A minibinder for a cystatin domain

How can a small helical protein cover the greasy side chains of a sheet while accommodating the charged and polar groups around them? That is the problem posed by this site on a cystatin domain-containing protein from Pseudomonadota.

Target sequence: MSNNNIPGGWTAFNFDLTPEAQKVFKEAVNLVGATYTPIAFATQVVAGTNYSFLSKVQAVVPNAQLRVVKVHIHQPLQGQPHITQIIDIQP

Starting binder, 64 residues: NREEYEELFSILQQLKENPKKGMSKKQREELRKHFEEIYEVAKRDPFSTEEYKKLLRDIIKALS

Predicted starting complex, target first:
Amino acid sequence: MSNNNIPGGWTAFNFDLTPEAQKVFKEAVNLVGATYTPIAFATQVVAGTNYSFLSKVQAVVPNAQLRVVKVHIHQPLQGQPHITQIIDIQP
Amino acid sequence: NREEYEELFSILQQLKENPKKGMSKKQREELRKHFEEIYEVAKRDPFSTEEYKKLLRDIIKALS
């Protein structure tokens, strides 16, 4: 009991995208002009759940170069998940 | 952004160590295609190290 819902470290990244993680990503990521494809995710217990997704991103234009980013999403205990940060992780 | 690059490297090392955990053949094939695309970008990137490119090749092989 005392350790439930304690903000803490992140889990390891999981490359098996669970249906729950996929749903969170789909609901939070509604960005026009680019396609984001999740590859892996990690979670952190808070009041709700924080997600860190490793994601491909490619602008919807001819010959767009693929980039890799982290997409951070907060899923509150009640309500819709939303993007909190997009972090470029390639040079 | 040295810190973010090092984090990506660490994430990929974790995958290399346990490449098939819980994934179907279809999921592994899709994941392999993602890394093939990422590897093609890394080959053209003058800042990518040989160590990083080798890690990507090793992951692609492990997912095959």

All structures and binding effects here come from computation, not from experiment. Each variant is made from and compared with the working design, the best so far, and substitutions always refer to the binder.

What happens to binding in the M23R variant?

Result: It likely goes up. In the binder's loop, methionine rests against target F15 and D16. Arginine gives up the phenylalanine contact but forms a salt bridge with the aspartate, suggesting that charge pairing is worth more here. M23R enters the working design.

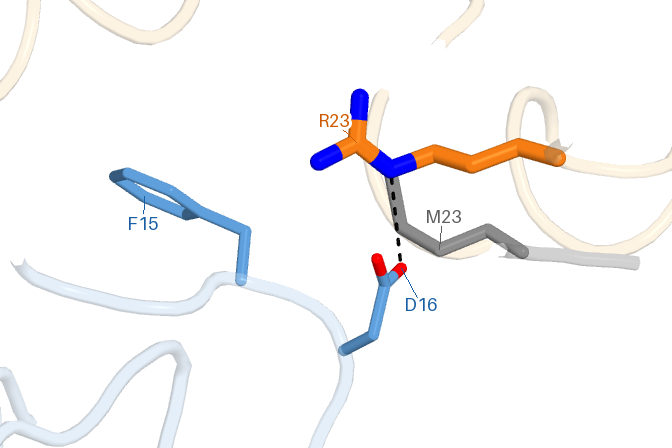
M23R beside target F15 and D16, with the old side chain gray, the new one orange and target residues blue. Throughout, dashed lines are the polar contacts of just the one model drawn; the text goes by what most predictions agree on, which may be fewer bonds.

Does R23K/H34K/I38D make this a weaker binder?

Result: Yes, far weaker by prediction, so it is dropped. In the working design, R23 pairs with target D16, while on helix 2, H34 hydrogen-bonds to target K56 and I38 meets target V68. The variant cannot be placed reliably. A carboxylate against valine or a lysine beside lysine could be costly, but the effects cannot be separated.

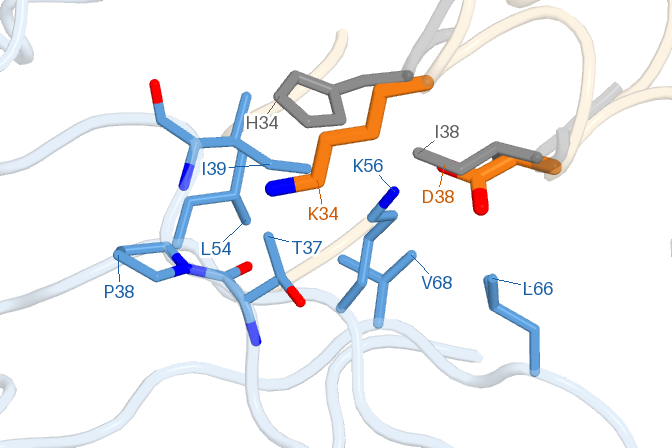
H34K and I38D laid onto the earlier pose, near target I39, K56 and V68.

Is R23K/E37L beneficial, detrimental or neutral?

Result: Strongly detrimental in the model, and it is set aside. The loop's salt bridge to target D16 disappears, as does the one from helix 2 to target K56. Both new side chains merely graze the target, and the binder shifts. Losing both pairings plausibly loosens its hold.

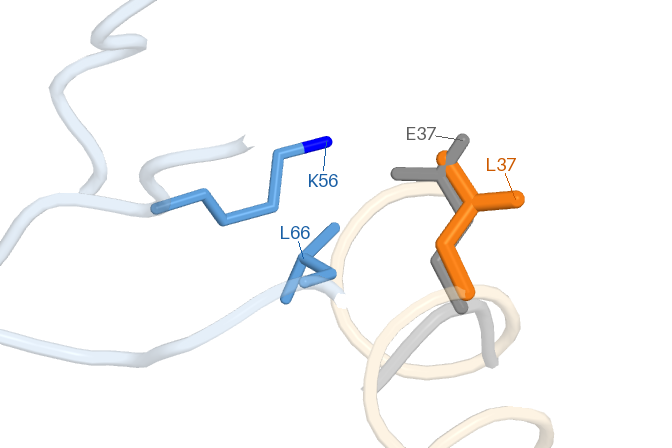
E37L with target K56 and L66.

Is binding gained or reduced with L15F/R23K/E37Q?

Result: Neither; predicted binding is about the same, and the working design stands. Phenylalanine on helix 1 takes over leucine's contact with target F15. This time K23 keeps the bridge to target D16, and Q37 holds target K56 by a hydrogen bond instead of a salt bridge. Binder E4 loses its bridge to target K70. Gains and losses may be cancelling.

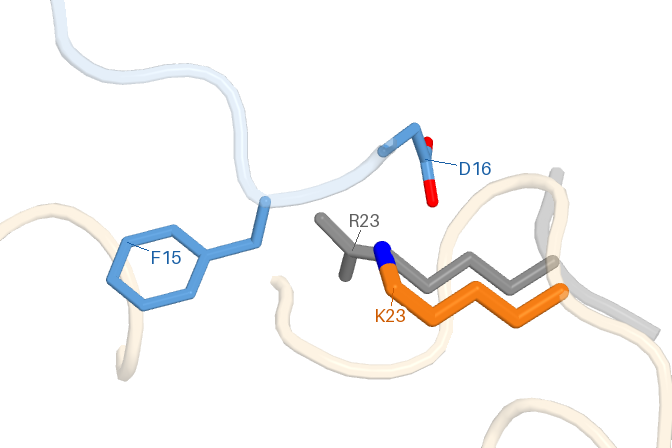
R23K with target F15 and D16.

What does L8F/L31K/V41A do to binding?

Result: It likely rises, and all three are kept. On helix 1, F8 retains leucine's contacts with target L54 and I89 and also reaches V68. On helix 2, K31 still lies against target F15, adding a hydrogen bond to its backbone and a salt bridge to target D16. Where valine leaned on target Q65, A41 makes a backbone hydrogen bond and touches neighbouring L66. Binder I11 also gains target L54. No single substitution can yet claim the credit.

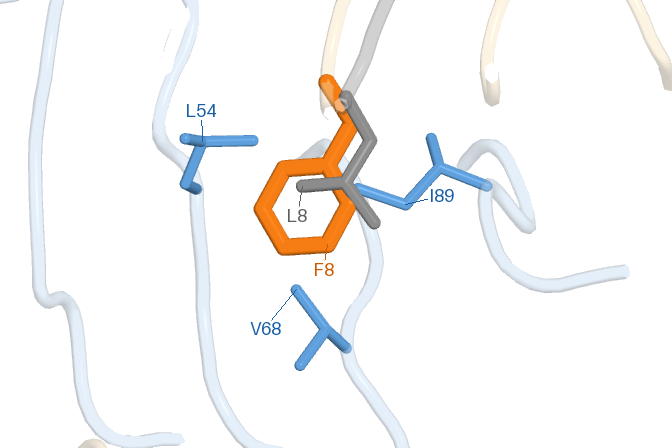
L8F with target L54, V68 and I89.

Would you expect N1S to weaken the binder?

Result: Yes, it is predicted to be much weaker, so N1 stays. The binder's first residue only brushes target D88, and serine brushes target D88 and Q90. These contacts do not explain so large a drop.

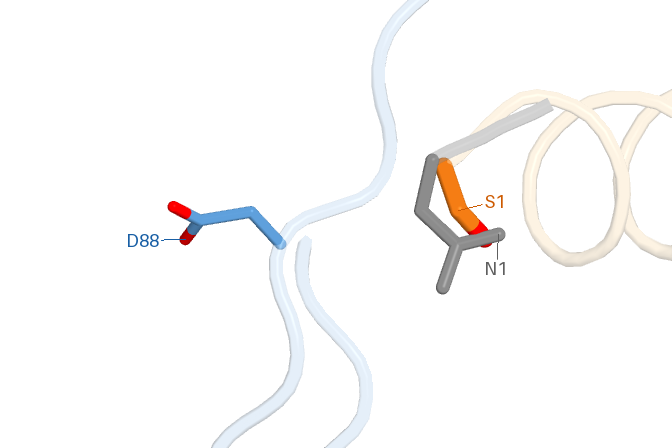
N1S with target D88.

Which label fits I11Q: beneficial, detrimental or neutral?

Result: Detrimental, by a wide computed margin, and I11 remains. This helix 1 isoleucine sits against target F13, F15 and L54, whereas glutamine finds no lasting contact. The binder moves, losing K31's packing on target F15 and A41's hydrogen bond to target Q65. A polar amide appears ill suited to this greasy patch.

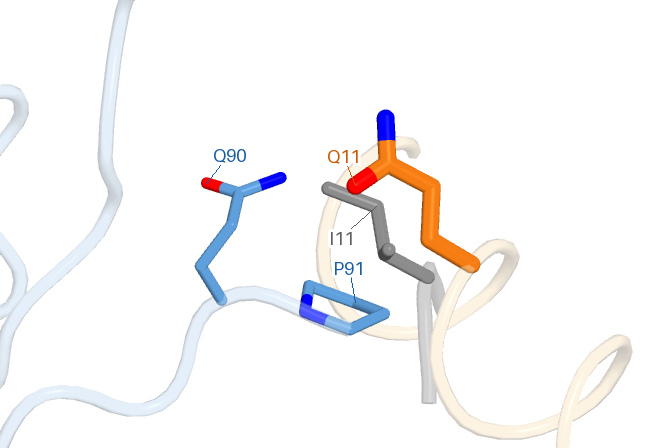
I11Q with target Q90 and P91, the old binder laid onto the new pose.

Does F8I gain binding or lose it?

Result: It is predicted to lose a great deal, so F8 stays. The ring spans target L54, V68 and I89, while isoleucine reaches only I89. New contacts from binder E7 to target K70 and binder F35 to target I39 do not compensate. Hydrophobicity seems insufficient without the reach.

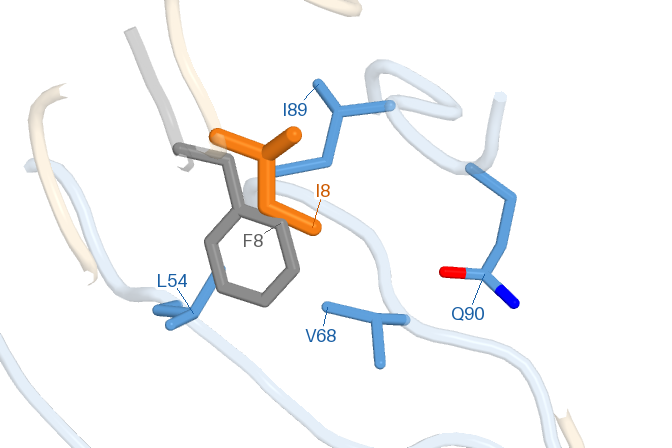
F8I with target L54, V68, I89 and Q90.

Where does binding go with L15R?

Result: It likely falls sharply, and the variant is discarded. Binder L15 lies against target F15, and with arginine no dependable pose emerges. Placing a charge at this nonpolar contact is a plausible cause.

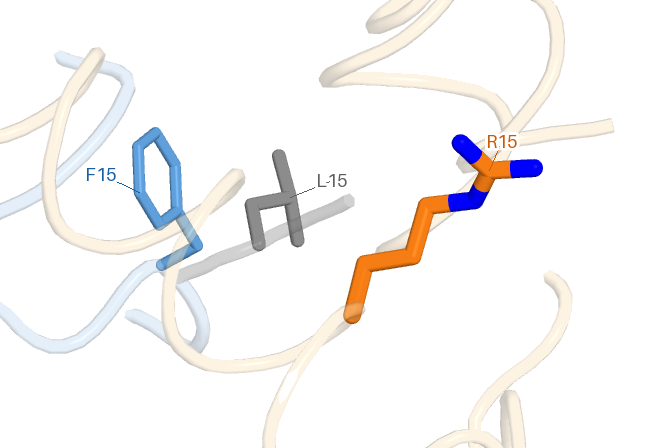
L15R laid onto the earlier pose, beside target F15.

Might N1D/Y52R make a weaker binder?

Result: Yes, a far weaker one in the model, and neither is kept. Binder N1 lightly touches target D88, and Y52 on helix 3 skims target V68 and Q90. The variant has no reliable placement, and such faint contacts leave the cause unclear.

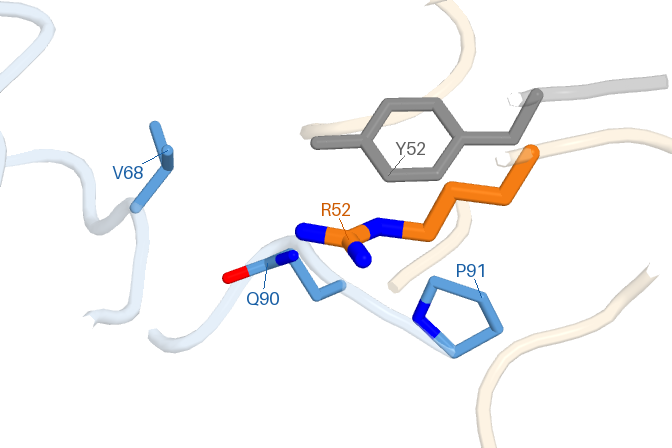
Y52R laid onto the earlier pose, with target V68, Q90 and P91.

Would you call I11W/H34E beneficial, detrimental or neutral?

Result: Detrimental, as computed, so the working design is unchanged. Tryptophan keeps target F13 and F15 but trades L54 for A12. Glutamate replaces histidine's hydrogen bond to target K56 with a salt bridge. Other contacts appear, including a hydrogen bond from binder K31 to the backbone of target I39, but K31 loses its bridge to target D16. The bulky ring may fit less well, though either substitution could be responsible.

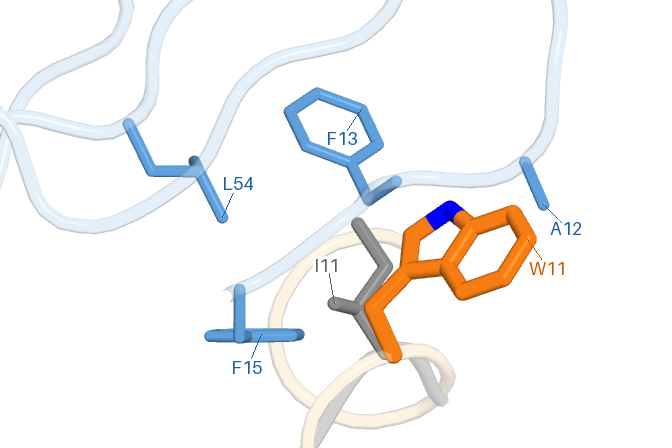
I11W with target A12, F13, F15 and L54.

Is binding increased or reduced by H34N?

Result: Neither; it is expected to stay about level, and H34 is retained. Asparagine, like histidine, lies against target I39 and K56 and hydrogen-bonds to the lysine. Either polar side chain apparently serves.

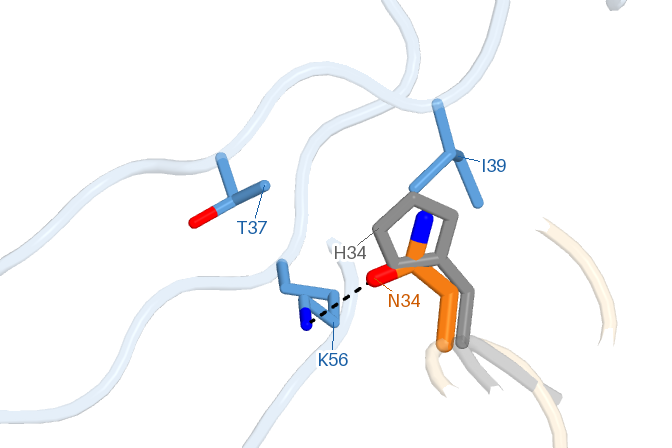
H34N with target T37, I39 and K56.

What happens to binding with L15F alone?

Result: It likely goes up, and L15F joins the working design. The partner is still target F15, but ring against ring may pack better than leucine did. This gain may have been masked earlier by the accompanying R23K/E37Q, although the background also differed.

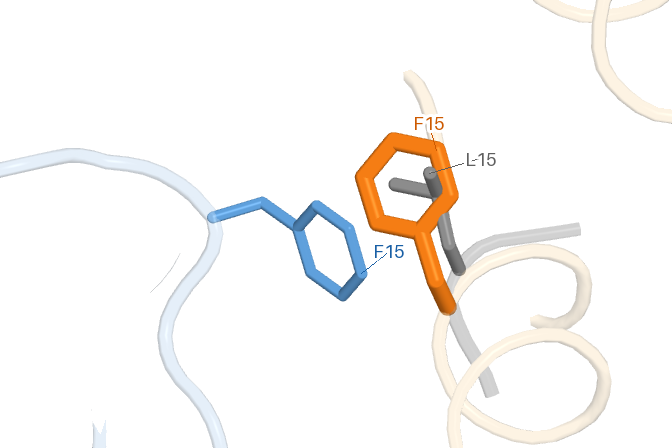
Binder L15F beside target F15.

Can you tell whether Y5F/E37Y/R44A weakens binding?

Result: It is predicted to, and the variant is left behind. On helix 1, F5 adds target I89 and Q90 to tyrosine's contact with P91. On helix 2, Y37 exchanges the salt bridge to target K56 for packing against Q58 and L66, and A44 loses arginine's hydrogen bond to target Q65. Binder R23 and I38 also lose some packing. The new contacts seem not to repay the lost polar bonds.

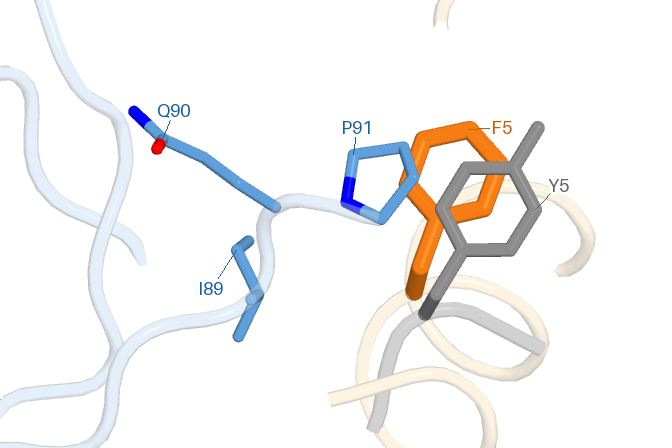
Y5F with target I89, Q90 and P91.

Beneficial, detrimental or neutral: which is Y5Q/E6D?

Result: Beneficial by prediction, and both are carried forward. Tyrosine rested on target P91, whereas glutamine lies along target I89 and Q90 and hydrogen-bonds to the I89 backbone. Binder F8 and Y52 gain packing on target Q90, and binder D45 on P91, while E4 and R23 lose some. Binder position 6, also on helix 1, has no stable target contact either way, so Q5 is the likelier contributor, though it is not tested alone.

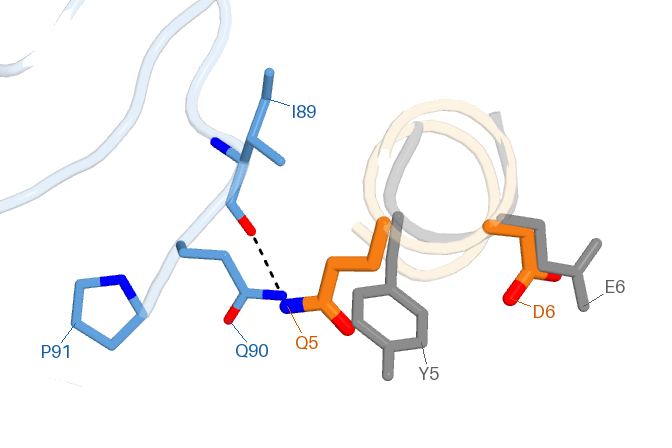
Y5Q/E6D with target I89, Q90 and P91.

Is binding gained or reduced with K31E?

Result: Greatly reduced in the model, so K31 stays. Lysine packs against target F15, bonds to its backbone and pairs with target D16, while glutamate scarcely reaches F15. Binder R23 also loses its bridge to D16, and Q5 moves its hydrogen bond from the backbone of target I89 to that of Q90. Repulsion from the aspartate is a reasonable inference.

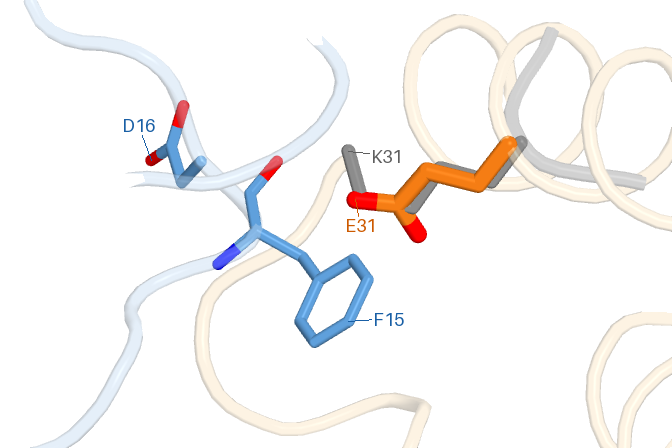
K31E with target F15 and D16.

What happens to binding when F8I is made in the present working design?

Result: It likely drops steeply again, and F8 is retained. Isoleucine keeps target L54 and I89 but misses V68 and Q90. Binder Q5 loses its hydrogen bond to target I89, and I11 loses target L54, suggesting that the ring also helps seat its neighbours.

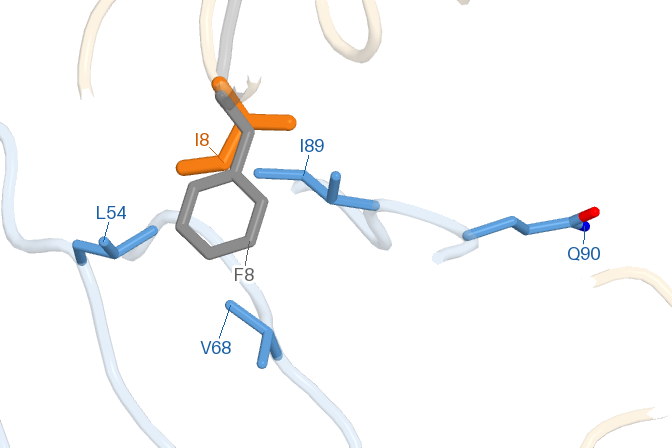
F8I among target L54, V68, I89 and Q90.

The best design overall is therefore Y5Q/E6D/L8F/L15F/M23R/L31K/V41A. It is predicted to be far better than the start, and its interface is modelled with confidence.

Final sequence: NREEQDEFFSILQQFKENPKKGRSKKQREEKRKHFEEIYEAAKRDPFSTEEYKKLLRDIIKALS

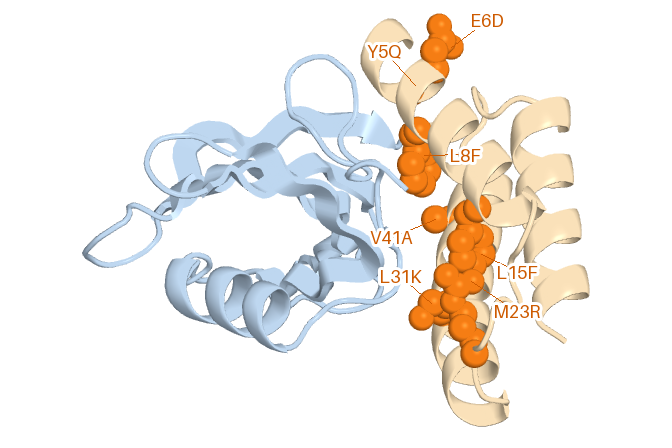
The final complex, with the target pale blue, the binder pale orange and side chains that differ from the start as orange spheres.

So what does this target want from a binder? The predictions favor a nonpolar face on helix 1: phenylalanine at 8 spanning target L54, V68 and I89, isoleucine at 11 against target F13, F15 and L54, and phenylalanine at 15 against target F15. Around that face they favor positive side chains at 23 and 31 for target D16, and polar partners for target K56, with histidine or asparagine at 34 and glutamate, or perhaps glutamine, at 37. Binder Q5 and A41 add hydrogen bonds involving backbone atoms, though each is favored only alongside other substitutions.

The predictions argue against isoleucine at 8, glutamine at 11, arginine at 15, a negative charge at 31 and, for unexplained reasons, serine at 1. Combined variants also suggest avoiding tryptophan at 11, leucine or tyrosine at 37, and aspartate in place of the nonpolar I38.